Designing a minibinder against 3,4-dihydroxy-2-butanone 4-phosphate synthase

Target sequence: MNQTLLSEFGNPAERVERALDALRHGRGVLVLDDEDRENEGDMIFSAENMTVEQMALTIRHGSGIVCLCLTEERRQQLELPMMVEKNSSHYQTAFTVTIEAAEGVTTGVSAADRLTTIRAAIADNAKPSDLNRPGHVFPLRAQPGGVLTRGGHTEATVDLMTLAGLKPSGVLCELTNDDGSMAHAPEVIAFAKQHDMPVLTIEDLVAYRVAAERKAS

Starting binder sequence: MSLIEDFFEVFEQFLEEYDFEEYSEKFQELVKEYNDGDPDALEEILEFFFEVYNKDMKKKEEEKKKR

Structure prediction before any mutation:
């Protein structure tokens, strides 16, 4: 039960609204999923607004796999094939081929290089030739329909950016503890307080979208 | 299970799908090192993934030239 731990971040709708406000102002957020799914928290940033300092924070405290969440339309524009034809992994995470900027990077590993790659991928006029394959940034294709179709961090990332009025691309990375284990709700909350980041759950975002879409109908 | 573990499963499928099953034993050794807490294991896995992926791309380019 994460509801007691999250009370200081607001009620479910407030947590979403505070996250959207934070993203609009260039801050990152932490998103927890259900205890019976991954039971983990992801650091999530707007791809268009992320700073080198925020990428460095992500690399320092994350799993080491920095993901760029994209719409199906962006995936097609960049001509990024899915990593496998028939994904039978446990969570069916929609990995595409990995990417590196074709220009402006050295090894592709540093915070600056990964951010350069992300910026190349999300540019309005981005072309497939702007990216080398493979690389150190891991694109993930968000399922059309977002969290209402698939309740994963990938879909939550794109939905949050869309709701915030930002380009529908975001950067995510799983938060880890100093010993390399995955951070769970208590550690995610402590990290969020330390770094002045809002916290929400995927369930909060699902409820928010359901409520908003009922009002529009 | 985590996104990184899901990546390991997807990469195993990649090895099978693109006829790199001969690399599966080496990959599983690296995953075991990761699960045993080796701090270098993830970087080794990524380097291995890049090596195999580049071989796949070269293989596909050579097949195009034969057309």
């Amino acid at each position: 039960m994460n509801q007691t731990l999250l009370s200081e971040f607001g009620n479910p709708a407030e947590r979403v609204e505070r996250a959207l406000d934070a993203l609009r102002h260039g801050r990152g957020v932490l998103v927890l999923d259900d205890e019976d799914r991954e039971n983990e928290g992801d650091m999530i940033f707007s791809a268009e607004n992320m700073t080198v300092e925020q990428m460095a924070l992500t690399i320092r405290h994350g799993s080491g796999i920095v993901c760029l969440c994209l719409t199906e339309e962006r995936r097609q524009q960049l001509e990024l094939p899915m990593m496998v034809e028939k994904n039978s992994s446990h969570y069916q995470t929609a990995f595409t081929v990995t990417i590196e900027a074709a220009e402006g990077v050295t090894t592709g590993v540093s915070a600056a290089d990964r951010l350069t790659t992300i910026r190349a991928a999300i540019a309005d006029n981005a072309k497939p030739s702007d990216l080398n394959r493979p690389g150190h940034v891991f694109p993930l294709r968000a399922q059309p329909g977002g969290v209402l179709t698939r309740g994963g961090h990938t879909e939550a990332t794109v939905d949050l950016m869309t709701l915030a009025g930002l380009k529908p691309s975001g950067v995510l990375c799983e938060l880890t503890n100093d010993d390399g284990s995955m951070a769970h709700a208590p550690e995610v909350i402590a990290f969020a307080k330390q770094h002045d980041m809002p916290v929400l759950t995927i369930e909060d975002l699902v409820a928010y979208r359901v409520a908003a879409e009922r009002k529009a109908s | 299970m985590s996104l990184i573990e899901d990546f390991f499963e997807v990469f195993e499928q990649f090895l099978e799908e693109y006829d790199f099953e001969e690399y599966s034993e080496k990959f599983q050794e690296l995953v075991k090192e990761y699960n045993d807490g080796d701090p270098d294991a993830l970087e080794e896995i990524l380097e291995f993934f890049f090596e195999v992926y580049n071989k796949d791309m070269k293989k596909k380019e050579e097949e195009k030239k034969k057309r």

The target is 3,4-dihydroxy-2-butanone 4-phosphate synthase, an enzyme of riboflavin biosynthesis. The 67-residue binder meets it mainly through helices 1 and 3. Helix 1 lies across a hydrophobic patch formed by target I65, M83, F95 and F138 and follows a largely polar loop from E85 to T93. Helix 3 covers target V97, T98 and the stretch from R133 to H136.

All structures and effects here are computed rather than measured, with each outcome reflecting how a structure prediction model rates the interface. Each mutant is built from and compared with the best design so far, called the template. Mutations are always in the binder.

1. M1V+E17N. In the starting design, M1 rests against target H90 and Y91. E17, on helix 1, touches target V84 and E85 and hydrogen-bonds to the E85 backbone, despite the like charges. The mutant ranks lower and is set aside. V1 keeps the methionine's partners, whereas N17 makes no lasting contact. The shorter reach at position 17 is the likelier cause, though the mutations are not tested separately.

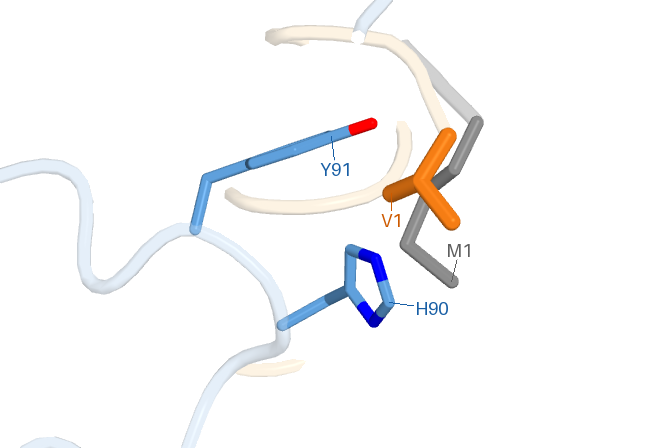
M1V beside target H90 and Y91, with the old side chain in gray, the new one in orange and target residues in blue. Each close-up shows one of several predicted models, with close polar atoms joined by dashes; only those that persist from model to model count as bonds in the text.

2. F49R. On helix 3, F49 lies against target M83 and T98. The modelled interaction gets weaker. R49 hydrogen-bonds to T98 but loses M83, and binder Y53 slips off target V97. A new polar bond apparently cannot make up for removing a ring from this partly hydrophobic surface.

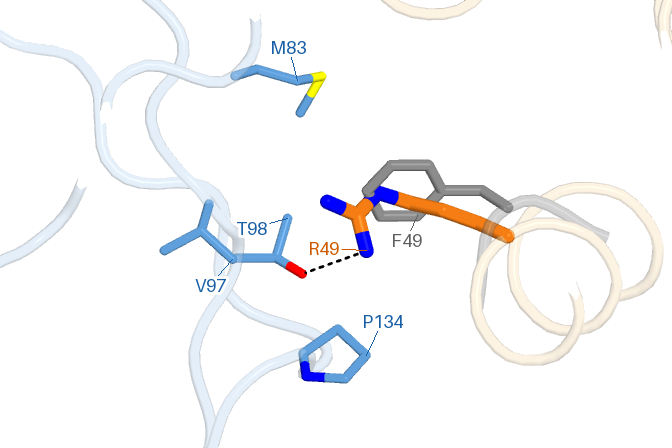
F49R with target M83, V97, T98 and P134.

3. D6Q. D6, on helix 1, hydrogen-bonds to target S89 and T93 and to the loop backbone from H90 to T93. This mutant is predicted to bind better and becomes the template. Q6 gives up the bonds to S89 and the backbone, stays with Y91 and T93, and adds a hydrogen bond to target E38. A longer, neutral amide probably suits the vicinity of that glutamate better than another acid does, even with a sparser bonding network.

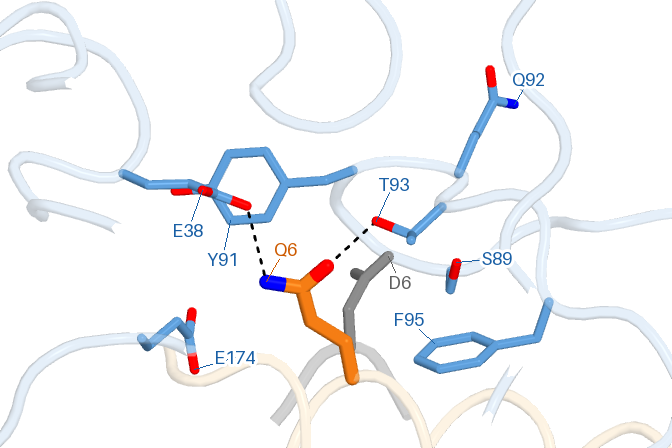
D6Q among target E38, S89, Y91, Q92 and T93.

4. F7G. The ring of F7 extends from helix 1 toward target M83, F95 and F138. The mutant comes out far behind in the prediction. G7 only grazes F95, and new contacts from binder L3 to target C67 and F95 do not compensate. Glycine probably leaves a hydrophobic cavity and may also loosen the helix.

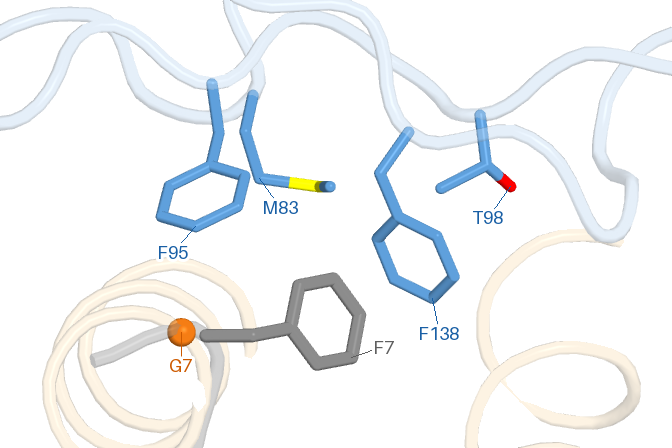
F7G with target M83, F95, T98 and F138.

5. F7R+N54L. F7 fills that same hydrophobic patch, while N54, on helix 3, just brushes target R133 and P134. The pair ranks far worse. The model cannot place this binder with confidence, so its new contacts are unknown. Burying a charge at position 7 is a plausible cause, although both mutations could contribute.

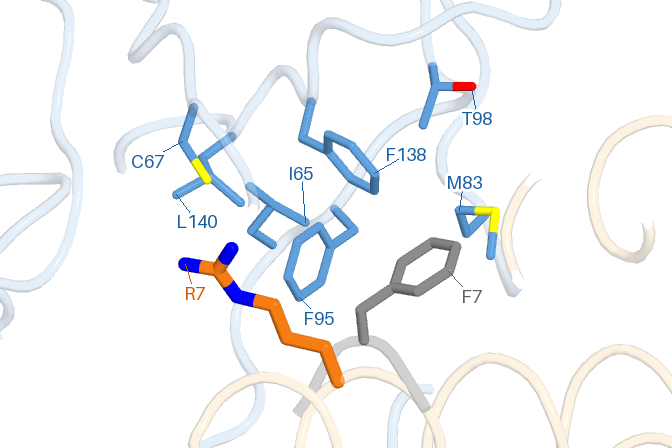
F7R, with the mutant laid onto the template's pose, near target I65, M83, F95 and F138.

6. N54W. Here N54, with its faint contact to target R133 and P134, changes alone. The mutant is predicted to bind worse. W54 finds no stable partner on the target, so the extra bulk adds no packing. The contacts do not otherwise explain the decline.

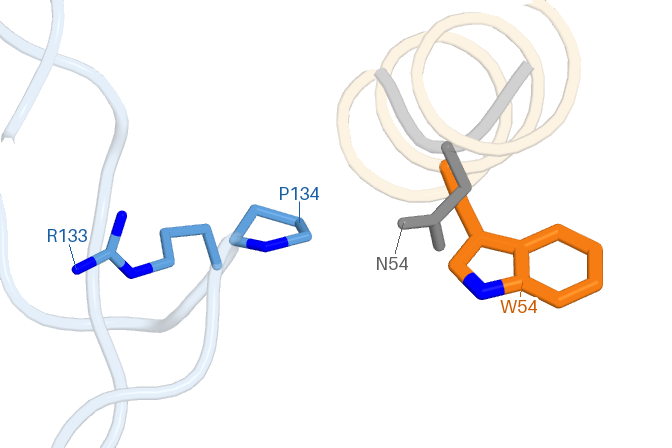
N54W near target R133 and P134.

7. Q6F. The template's Q6 hydrogen-bonds to target E38 and T93 and leans on Y91. With phenylalanine, the design ranks lower. F6 touches the same residues, but its ring cannot form those hydrogen bonds, which suggests that this position depends on polar pairing as well as on filling space.

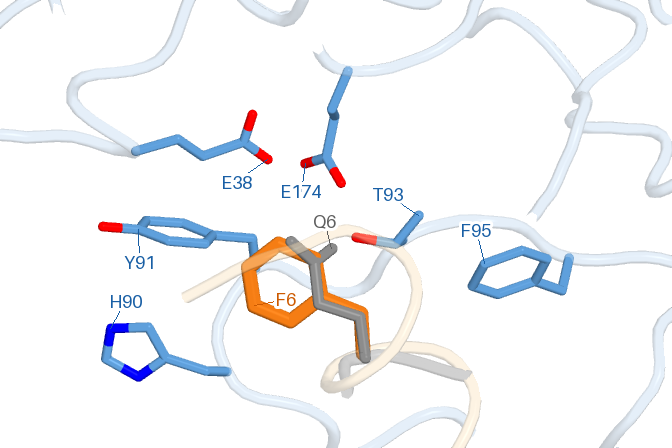
Q6F among target E38, H90, Y91 and T93.

8. E9S+Y18V. On helix 1, E9 contacts target S89 and hydrogen-bonds to the H90 backbone, while Y18 skims target M83 and E85. The ranking is about the same, and the template stays. S9 keeps only a light touch on S89, V18 has no persistent contact, and binder F49 loses target T98. Neither original side chain seems essential.

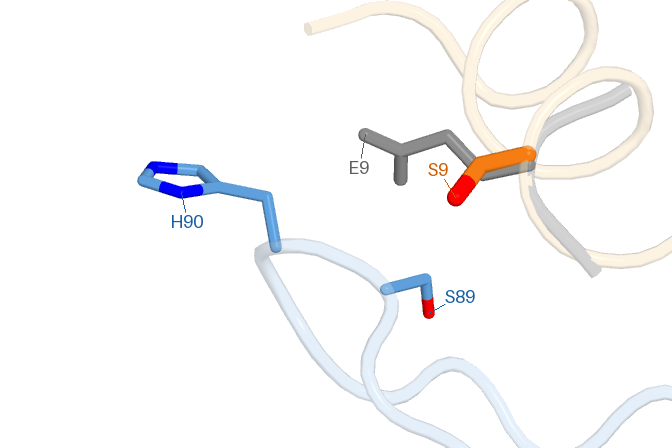
E9S beside target S89 and H90.

9. V10A. One helical turn from binder F7, V10 nestles against target M83, V84 and F95. The modelled interaction weakens. A10 reaches only M83. Although alanine generally favors a helix, it seems too small to cover this part of the hydrophobic patch.

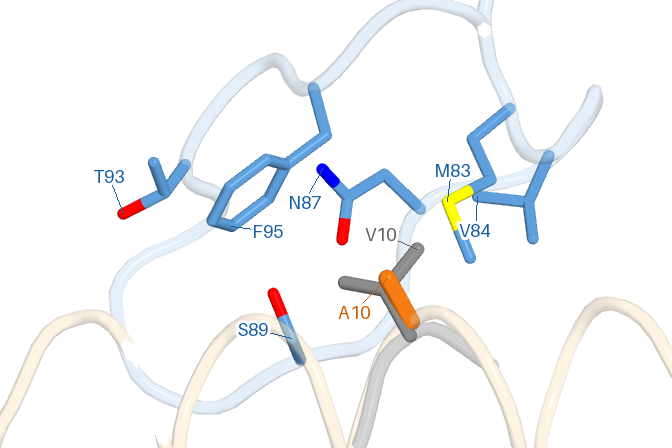
V10A with target M83, V84, N87 and F95.

10. F11V+N54L. F11, on helix 1, makes glancing contact with target M83, as N54 does with target R133 and P134. The mutant comes out about level and is not kept. V11 makes no steady contact and L54 settles against P134, while binder F49 loses target T98. Unless the effects cancel, both mutations are tolerated, which points toward F7R as the main problem in mutant 5.

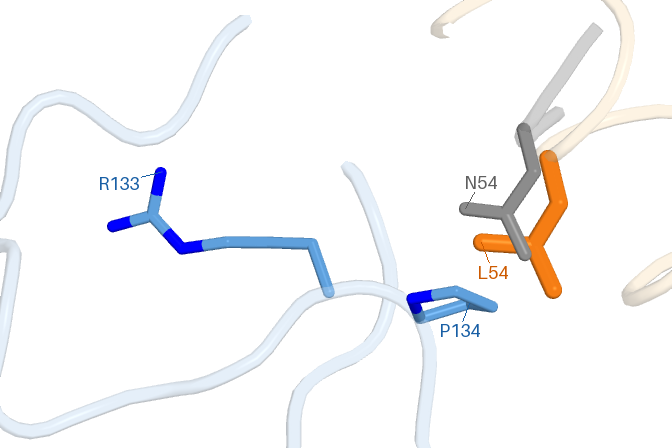
N54L near target R133 and P134.

11. L42S. L42, on helix 3, sits against target G64. The mutant ranks worse. S42 no longer holds contact with the target. Glycine leaves its backbone exposed, and leucine probably covers that surface in a way that a short, polar serine cannot.

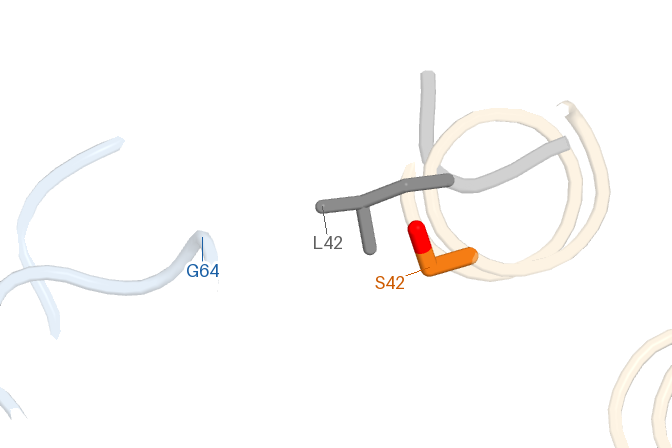
L42S opposite target G64.

12. N54Q. The template still has N54, at the fringe of target R133 and P134. The prediction is essentially unchanged, so asparagine remains. Q54 only grazes P134, and lengthening the amide appears to offer little at this edge of the interface.

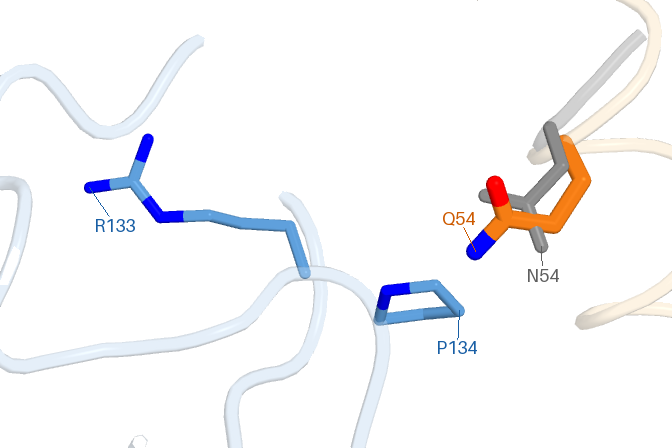
N54Q near target R133 and P134.

13. Q13L+F49Y. Q13, on helix 1, hydrogen-bonds to the side chain and backbone of target S88, while F49 contacts target M83, T98 and P134. The mutant comes out ahead in the prediction, and both mutations join D6Q in the template. L13 trades its hydrogen bonds for packing along target N87, S88 and S89. Y49 keeps the ring's contacts and adds hydrogen bonds to the side chain and backbone of T98. Unlike arginine in mutant 2, tyrosine gains polar bonding without giving up M83. That may explain the gain, but the broader packing of L13 could too.

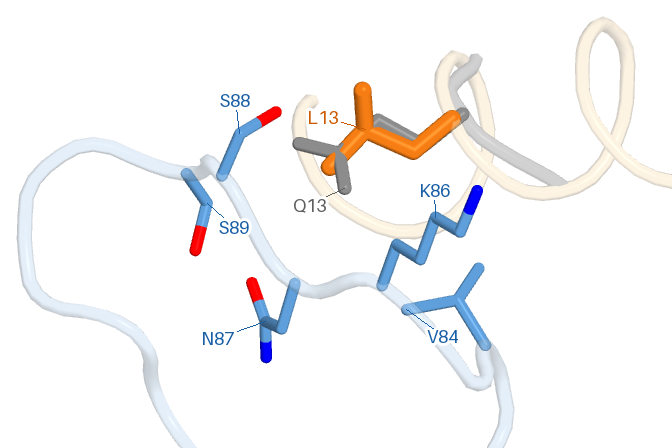
Q13L along target V84, K86, N87, S88 and S89.

14. L3R+F7M. At the start of helix 1, L3 touches target E174 and hydrogen-bonds to it through the binder backbone. F7 still lies among target M83, F95 and F138. The mutant is predicted to bind far worse. R3 forms salt bridges with target E38 and D42 but also lies against I65, C67 and F95. M7 gains target I65 and loses M83, and binder Y49 loses its bond to the side chain of target T98. Removing the ring, partly burying a charge, or both may outweigh the salt bridges.

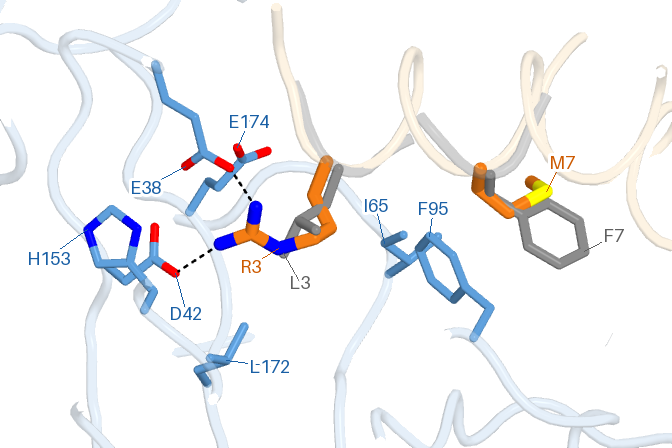
L3R+F7M among target E38, D42, I65, F95 and E174.

15. F14M+Y53A. F14, on helix 1, contacts target M83, and Y53, on helix 3, spans target V97 and P134. This combination ranks lower. M14 retains M83, while A53 keeps P134 but no longer reaches V97. Added contacts from binder L3 to target I65 and binder M57 to target R133 do not rescue it. The missing tyrosine ring is the more visible loss, though F14M may share the cost.

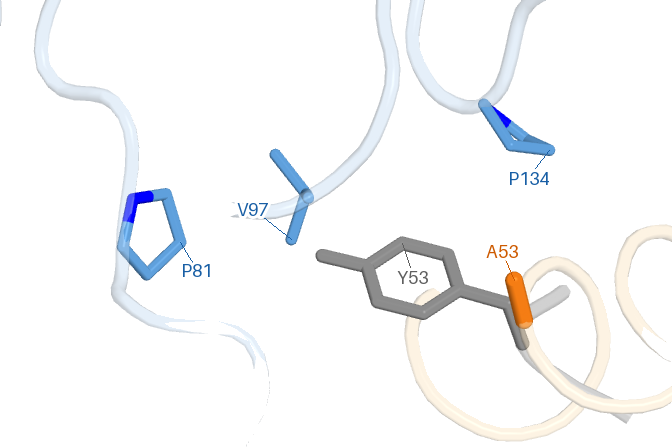
Y53A with target P81, V97 and P134.

16. K58P. K58 lies late in helix 3 and has no regular contact with the target. The mutant falls behind in the prediction. P58 makes no contact either, so the effect is presumably indirect. Proline lacks the backbone NH needed for helical hydrogen bonding and may distort the helix that presents binder Y49, F50 and Y53.

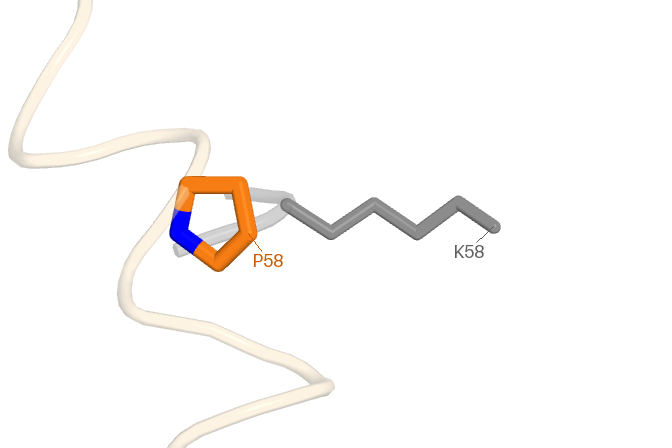
K58P, with no target residue close enough to be drawn.

17. F48L. F48 neighbors binder Y49 on helix 3 but does not itself engage the target. The modelled interaction stays about the same, and the mutation is not carried forward. L48 also stays clear of the target, and it probably serves the binder's own fold much as phenylalanine does.

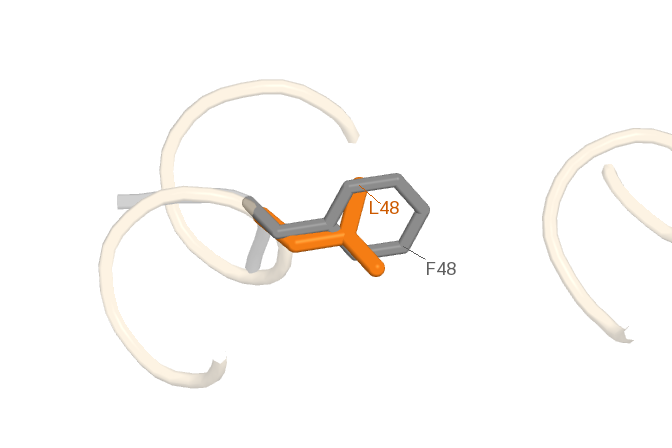
F48L, with no target residue near enough to appear.

18. Y49T+F50T. Y49 contacts target M83, T98 and P134 and hydrogen-bonds to T98, while F50 covers target P134, G135 and H136. The mutant ranks worse. T49 loses its hold on the target, and T50 keeps only P134. Threonine is probably too short to replace these rings and is also less favorable in a helix, but the cost cannot be divided between the mutations.

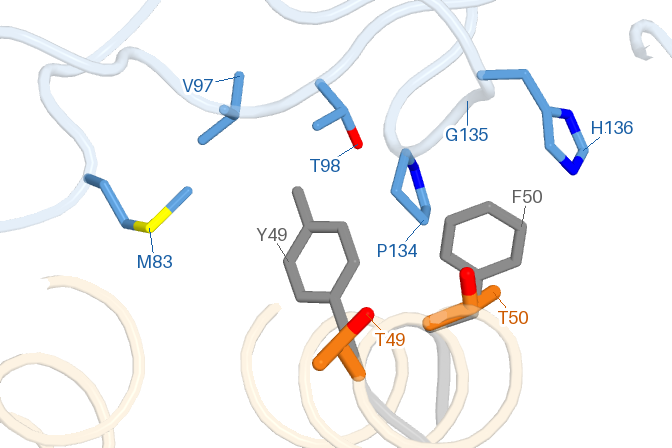
Y49T+F50T with target M83, T98, P134, G135 and H136.

The best design overall is mutant 13, which carries D6Q+Q13L+F49Y. It ranks far better than the starting design, and its interface is predicted with confidence.

Final binder sequence: MSLIEQFFEVFELFLEEYDFEEYSEKFQELVKEYNDGDPDALEEILEFYFEVYNKDMKKKEEEKKKR

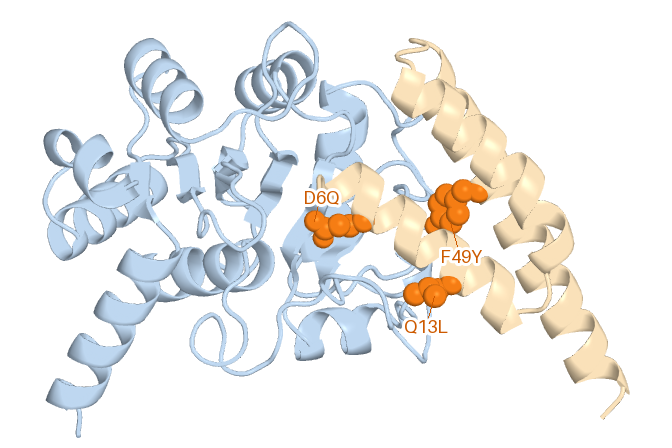
The whole final complex, with the target in pale blue, the binder in pale orange and the side chains that differ from the start as orange spheres.

The predictions favor a binder that covers the target's hydrophobic patch at M83, F95 and F138. Phenylalanine at binder position 7 is the clearest anchor, since every mutant lacking it ranks far lower. Position 10 supports it and does better with valine than with alanine. On helix 3, the model prefers leucine at 42 against target G64 and aromatic rings at 49, 50 and 53 over the surface around target V97, T98 and P134. The evidence for 50 and 53 comes only from paired mutations.

Around that core, the predictions favor glutamine at binder position 6, where a neutral amide can hydrogen-bond to target E38 and T93. Leucine at 13, along target N87 to S89, and tyrosine at 49, bonded to target T98, are favored as a pair. Binder positions 9, 11, 18 and 48 appear to tolerate the substitutions tried, and 54 accepts glutamine or leucine but fares worse with tryptophan. The changes to avoid, by these predictions, are shrinking the hydrophobic anchors, swapping them for arginine even when it offers new polar bonds, and placing proline in helix 3, even away from the target.